# Designing a nanobody against FlhE

The target is the flagellar protein FlhE from Pseudomonadaceae.

Target sequence: MPGRERASVPLQPPDLARERRLAEVRWRFSLAPSAQVRAWLCHPQRCIELPHNWGRSDALTGLDAGQPLWFRFRLAPRAEPQPVGAIELIVEYR

Starting nanobody, numbered sequentially along the chain: QVQLQESGGGLVQPGGSLRLSCAASGRISSIDAASWFRQAPGKEREFVAVALFSSGSTFYADSVQGRFTVSRDDAKNTVYLQMNSLKPEDTAVYYCAIYPDLNESPADYYWGQGTQVTVSA

Here is the predicted structure of the unmutated complex.
């Protein structure tokens, strides 16, 4: 049984992001304490794995900020379904 | 690994339609998301569209909104780009990219070789 995968609704870039580039991103989401979930933050050109349910990264730096971002979550094999809540993303532009 | 084959490009008159296909083969169980990019001669690669099939959400570049539609045939591991009301400005090589459901490095998308679309009278 492969892990189940879910994507968040794409986060619409604000108008001010047009013709800008991504810099640092900061994320946060809620998981149950025992959850076995892998997470990624994706752009149309790159996904980065998120090692924790909150953090920051500059690995998307330079990508087009006018394109959408979304989260992917994958449950461990045979893990029970777990809710993912309180998804927050703060994007810095350059 | 995973190989992508784009097809369906060609020469079409302005106002015409084409459907591009992006067939995935190899070690792939399903396609969770796919995007299309295009590159015109002398220009940088341009984002066209992305579809997140698990959520049903889509996002299109302003220049194609309302004219292009991304879809998937799960049984064939194939993604489509339906292009309607084509304009000369849509002339480009079109590339698909696929985000499979297997664990992948964030930097390693699977990309096709491209298919040429030419819109001219």
């Amino acid at each position: 049984m492969p892990g189940r995968e879910r994507a968040s609704v794409p986060l619409q870039p604000p108008d001010l992001a047009r013709e800008r580039r991504l810099a640092e991103v900061r994320w946060r989401f809620s998981l149950a304490p025992s959850a076995q979930v892998r997470a990624w933050l994706c752009h149309p050109q790159r996904c980065i794995e998120l090692p924790h349910n909150w953090g920051r990264s500059d690995a998307l730096t330079g990508l087009d900020a006018g394109q959408p971002l979304w989260f992917r979550f994958r449950l461990a094999p045979r893990a029970e379904p777990q809710p993912v809540g309180a998804i927050e993303l703060i994007v810095e532009y350059r | 690994q995973v190989q992508l084959q784009e097809s369906g490009g060609g020469l079409v008159q302005p106002g015409g339609s084409l459907r591009l296909s992006c067939a995935a083969s190899g070690r792939i169980s399903s396609i969770d998301a796919a995007s299309w990019f295009r590159q015109a001669p002398g220009k940088e690669r341009e984002f066209v569209a992305v579809a997140l099939f698990s959520s049903g959400s889509t996002f299109y570049a302003d220049s194609v909104q309302g004219r292009f539609t991304v879809s998937r045939d799960d049984a064939k591991n194939t993604v489509y780009l339906q292009m309607n009301s084509l304009k000369p400005e849509d002339t480009a090589v079109y590339y698909c990219a696929i985000y499979p459901d297997l664990n992948e490095s964030p930097a390693d998308y699977y990309w096709g070789q491209g298919t040429q679309v030419t819109v001219s009278a």

All structures and binding effects described here are computed, not measured.

## The CDR loops across the target's surface

Problem: Binder S54 in CDR2 grazes target A7. Y109 in CDR3 rests against target P44 through C47 and hydrogen-bonds to the H43 and R46 backbones. What does S54A+Y109R do?

Solution: The pair is predicted to be neutral, so the starting design remains the current lead. A54 has no lasting contact and R109 only brushes target Q45, while binder Y99 picks up target C47. The tyrosine may matter less than its contacts suggest.

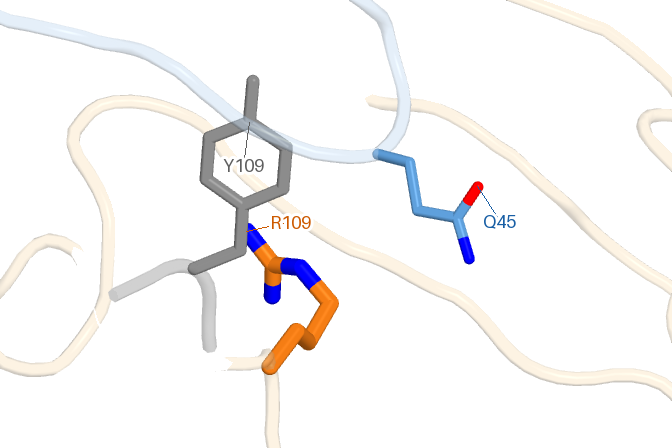
Y109R near target Q45, with the old binder overlaid on the new pose, the old side chain gray, the new one orange and target residues blue. In every panel, a dashed line is a polar contact in that particular model; the description keeps to bonds found in a majority of the models.

Problem: Binder V50 in CDR2 sits against target P68 and W70, and D101 in CDR3 lightly touches target E5 and R74. How does V50N+D101Q fare?

Solution: Computed binding goes down, and the pair is dropped. No reliable pose emerges. A polar amide may suit the hydrophobic P68 and W70 poorly, but the two effects cannot be separated.

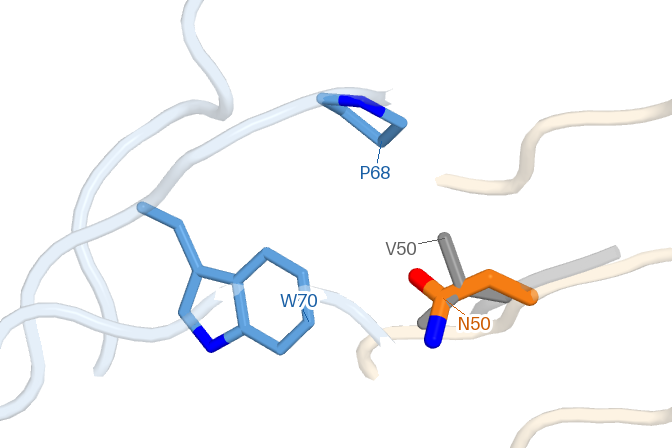
V50N with target P68 and W70.

Problem: Binder D32 in CDR1 forms a salt bridge with target R72 but lies near the like-charged E5. Binder F59 in CDR2 lies against target Q12, P13 and P68. What follows from D32H+F59R?

Solution: The design comes out far behind in the prediction and is discarded. Its placement is uncertain. Losing the salt bridge could be responsible, as could bringing a charge onto the prolines.

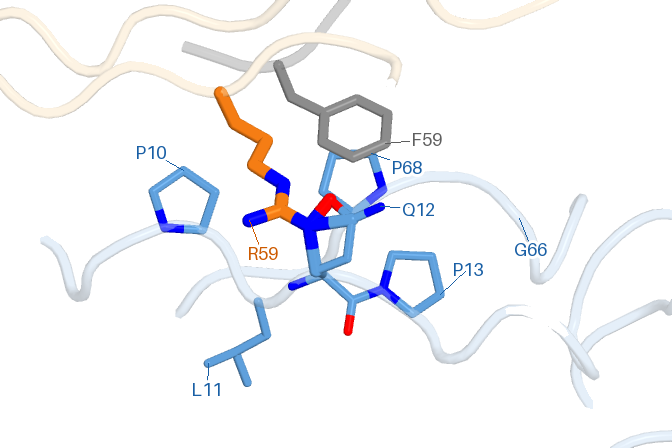
F59R among target P10, Q12, P13 and P68.

Problem: Binder L52 in CDR2 contacts target P10 and W70, while S54 skims A7. What is the effect of L52D+S54N?

Solution: Computed binding holds about level, and the current lead stays. D52 hydrogen-bonds to target W70 and forms a salt bridge with R72, and N54 lightly touches E5 and R72. These polar interactions plausibly make up for the lost leucine packing.

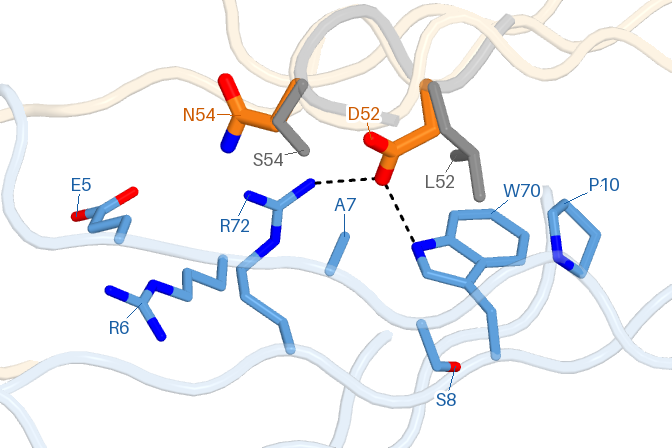
L52D+S54N with target E5, P10, W70 and R72.

Problem: What happens when binder V50, against target P68 and W70, takes the single substitution V50K?

Solution: It is predicted to weaken binding greatly and is rejected. The model cannot settle on a pose. A long, charged lysine probably fits badly where a compact valine meets two hydrophobic rings.

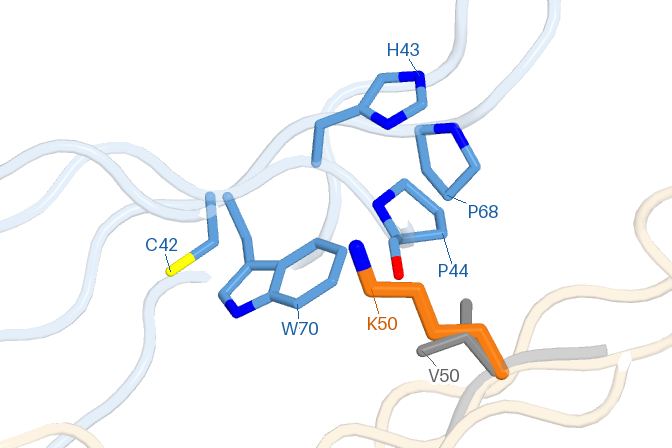
V50K overlaid on the earlier design's pose, near target P44, P68 and W70.

## CDR3 and its CDR2 partners

Problem: Binder D101 makes only glancing contact with target E5 and R74. What does D101G do?

Solution: The substitution is predicted to be neutral and is not kept. G101 brushes target E5 and R72. Binder L102 gains a backbone hydrogen bond to target E5, while binder Y109 loses its bond to R46. The aspartate seems to contribute little.

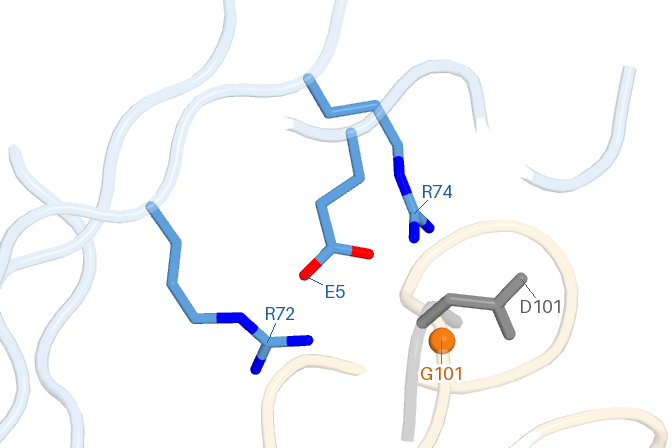
D101G with target E5, R72 and R74.

Problem: Binder N103 in CDR3 just reaches target R38 and R74. How does the longer amide of N103Q compare?

Solution: It draws level in the prediction, leaving the current lead in place. Q103 grazes target G3 and R74, and binder L102 gains a backbone hydrogen bond to R74. Neither amide is closely engaged in this pose, which may explain the tie.

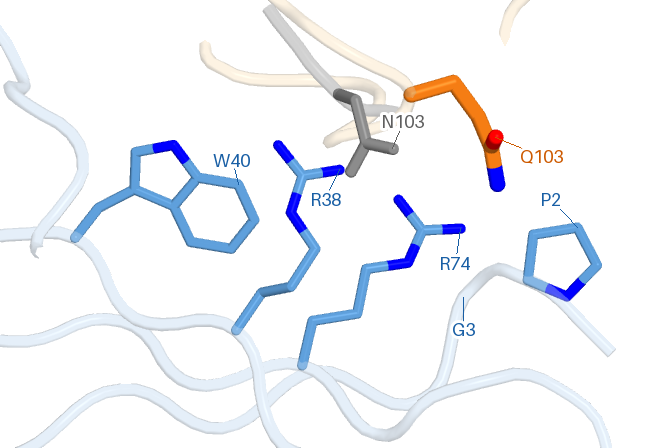
N103Q near target G3, R38 and R74.

Problem: Binder F59 covers target Q12, P13 and P68. Y99 in CDR3 leans on target P44 and hydrogen-bonds to its backbone. What comes of F59L+Y99R?

Solution: Computed binding goes down sharply, and the pair is set aside. There is no trustworthy pose. Both substitutions remove an aromatic ring from a proline, a generally favorable pairing, so either could account for the drop.

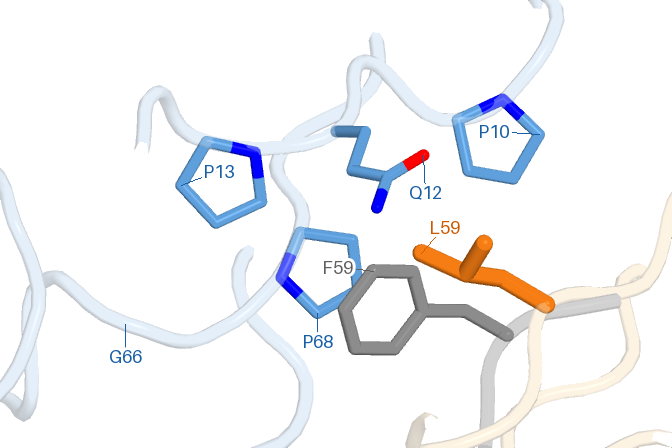
F59L with target P10, Q12, P13 and P68.

Problem: Binder L52 rests on target P10 and W70, whereas P106 in CDR3 has no persistent target contact. How does L52G+P106E fare?

Solution: The pair is predicted to be strongly deleterious and is dropped. No dependable pose results. Glycine offers neither leucine's packing nor the polar bonds seen with aspartate, but removing the proline could also loosen CDR3.

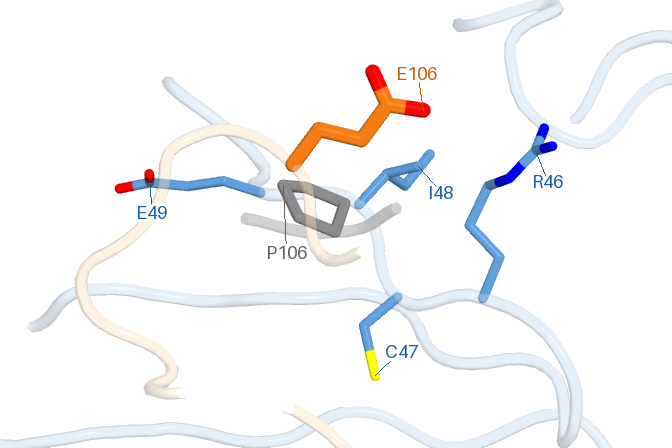
P106E near target R46, C47, I48 and E49.

## Around target Q45 and E5

Problem: Binder Y109 spans target P44 through C47, with hydrogen bonds to the H43 and R46 backbones. What does Y109P do?

Solution: Computed binding goes up, and this design becomes the current lead. P109 contacts only target Q45. Binder Y99 now bonds to the target H43 backbone and touches C47, and the backbone of binder L102 bonds to target E5. Proline may hold CDR3 in a shape that lets its neighbors engage, which the flexible arginine tried earlier would be less able to do.

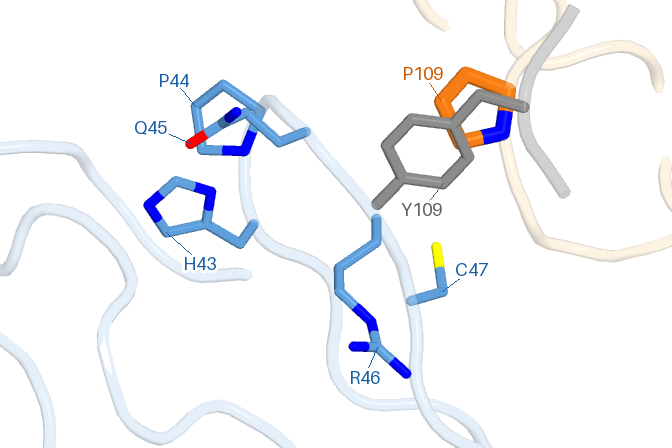
Y109P beside target H43 through C47.

Problem: Binder D32 pairs with target R72 while sitting close to the acidic E5. What is the effect of D32N?

Solution: It is predicted to strengthen binding and joins Y109P in the current lead. N32 gives up the salt bridge but lies against target E5 and hydrogen-bonds to it. Turning repulsion into a hydrogen bond, with little change in size, apparently outweighs that loss and some lost contacts with target P44 and P68.

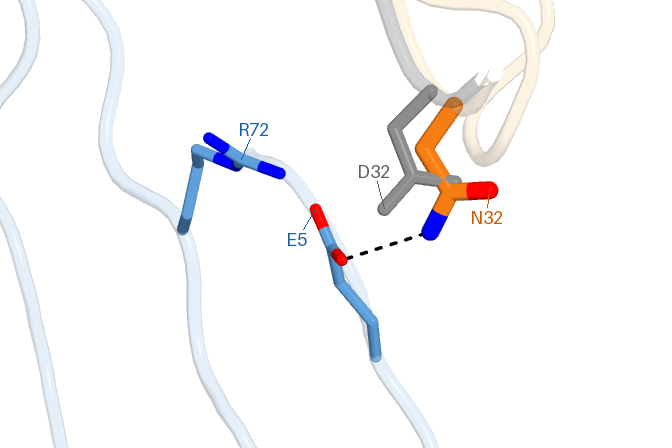
D32N with target E5 and R72.

Problem: In the current lead, binder L102 nestles among target E5, W40, R72 and R74, and its backbone hydrogen-bonds to E5. How does L102R compare?

Solution: It comes out behind in the prediction, so leucine stays. R102 makes just a backbone hydrogen bond to target R74. The site probably prefers a nonpolar side chain against W40 and the arginines' carbon chains to another positive charge.

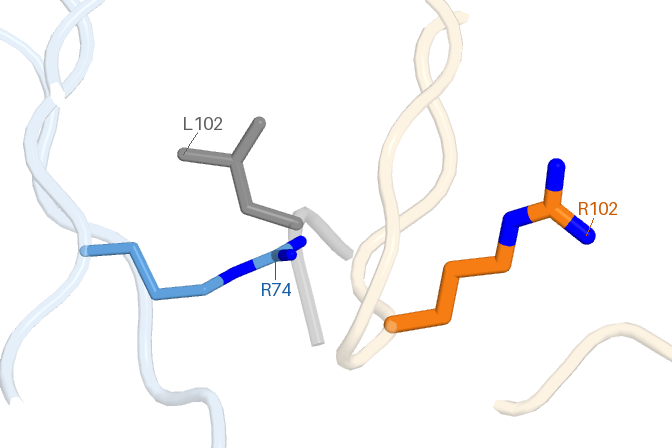
L102R near target R74, with the old binder overlaid on the new pose.

## Along the target's N-terminal stretch

Problem: Binder F59 now meets target P10, Q12, P13 and P68. What does the added hydroxyl of F59Y do?

Solution: Computed binding is essentially unchanged, and phenylalanine is retained. Y59 touches the same residues, suggesting that the ring does the work and the hydroxyl adds little.

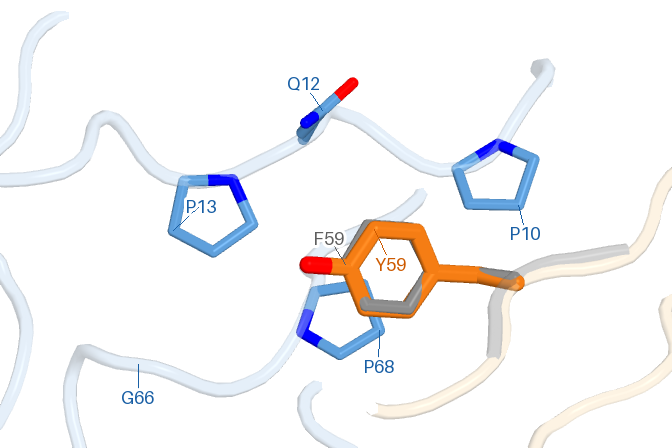
F59Y with target P10, Q12, P13 and P68.

Problem: Binder S54 grazes target A7, and S57 in CDR2 sits against target V9 and P10. How does S54A+S57G fare?

Solution: The pair is predicted to be beneficial, and both substitutions enter the current lead. A54 still only grazes target A7, and G57 just reaches P10. Between them, binder S55 now presses on target A7 and hydrogen-bonds to the S8 backbone. The loop may settle closer to the target, though this design cannot apportion the credit.

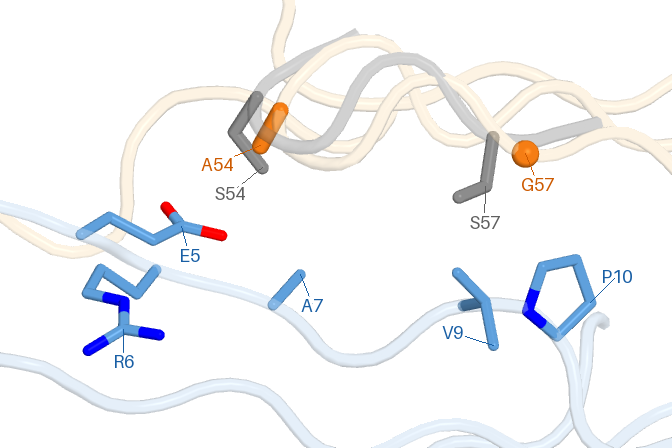
S54A+S57G along target A7, V9 and P10.

Problem: Binder D101 now lies close to the like-charged target E5. What happens when D101R reverses its charge?

Solution: The substitution is predicted to weaken binding and is not kept. R101 hydrogen-bonds to the target G3 backbone but forms no salt bridge with E5. Binder N103 loses its own bond to G3, and binder N32 and F59 lose packing against target E5 and P10, respectively. The bulky arginine seems to disturb more than it adds.

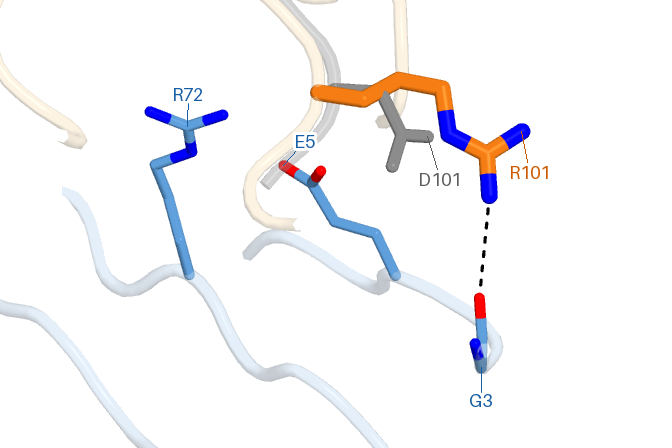
D101R with target G3, E5 and R72.

Problem: Binder G57 only skims target P10. What does the extra methyl group of G57A do?

Solution: Computed binding goes down steeply, so glycine stays. A57 contacts target V9 and P10, as serine did, and binder S55 loses both its A7 contact and its S8 hydrogen bond. Even a small side chain appears to prop the loop away or alter its turn, which suggests that glycine mattered in S54A+S57G.

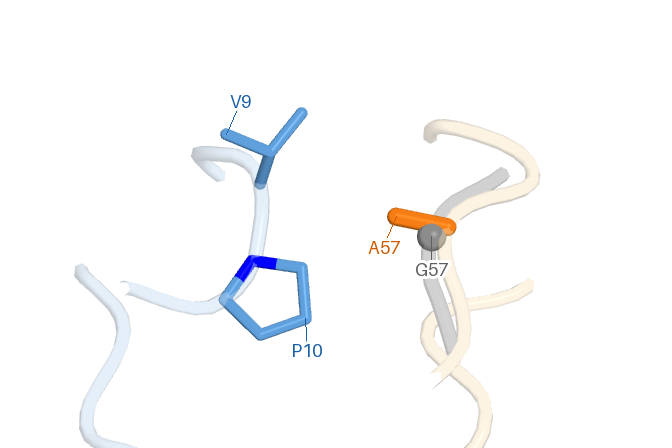
G57A with target V9 and P10.

Problem: In the current lead, binder N103 lies against target P2, G3 and R74, hydrogen-bonding to R74 and the G3 backbone. How does N103Q fare in this setting?

Solution: It comes out behind in the prediction and is rejected. Q103 keeps the packing and hydrogen bond with target R74 but loses P2 and G3. The same substitution was neutral when this position was loosely engaged, so side-chain length probably matters once the fit is close.

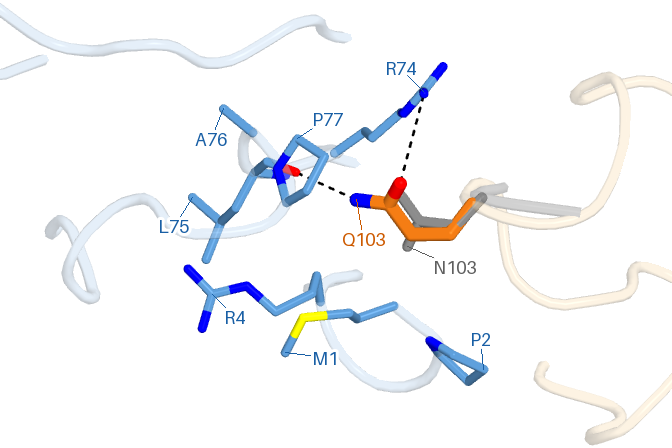
N103Q near target P2, R4 and R74.

## What FlhE wants from a binder

The best design overall is D32N+S54A+S57G+Y109P. It comes out far ahead of the starting nanobody in the prediction, with a confidently modelled interface.

Final sequence: QVQLQESGGGLVQPGGSLRLSCAASGRISSINAASWFRQAPGKEREFVAVALFASGGTFYADSVQGRFTVSRDDAKNTVYLQMNSLKPEDTAVYYCAIYPDLNESPADPYWGQGTQVTVSA

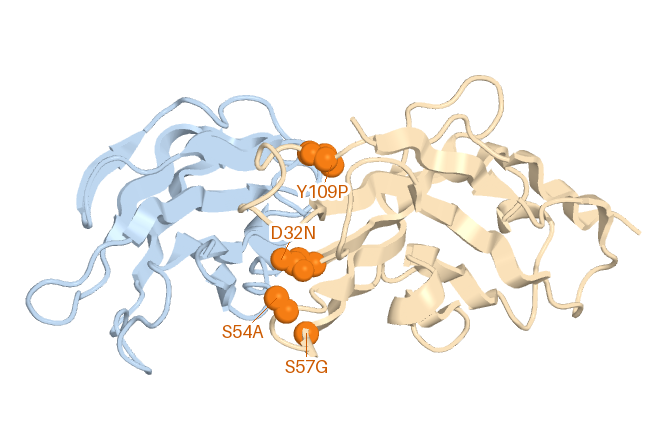
The final complex, with the target pale blue, the binder pale orange and the side chains that differ from the start as orange spheres.

The predictions favor nonpolar cover for the target's prolines and W70: a compact hydrophobic residue at binder position 50, phenylalanine or tyrosine at 59, and the retained Y99 against target P44. At position 52, leucine and aspartate alongside S54N come out about level in the prediction. Framework F37 and F47 also cover target P44, and binder D62 pairs with target R18, though these were not varied.

Near target E5, R72 and R74, the predictions favor uncharged residues that fit closely: asparagine at binder 32, leucine at 102 and asparagine at 103. They also favor glycine at 57 and proline at 109, which make fewer direct contacts but seem to let their neighbors engage the target more closely in the modelled structures.

They disfavor lysine at binder 50, arginine at 101 or 102, even a small side chain at 57, and a longer amide at 103 once it is engaged. Replacing the rings at 59 and 99 with nonaromatic residues also looks risky, although that evidence comes only from paired substitutions.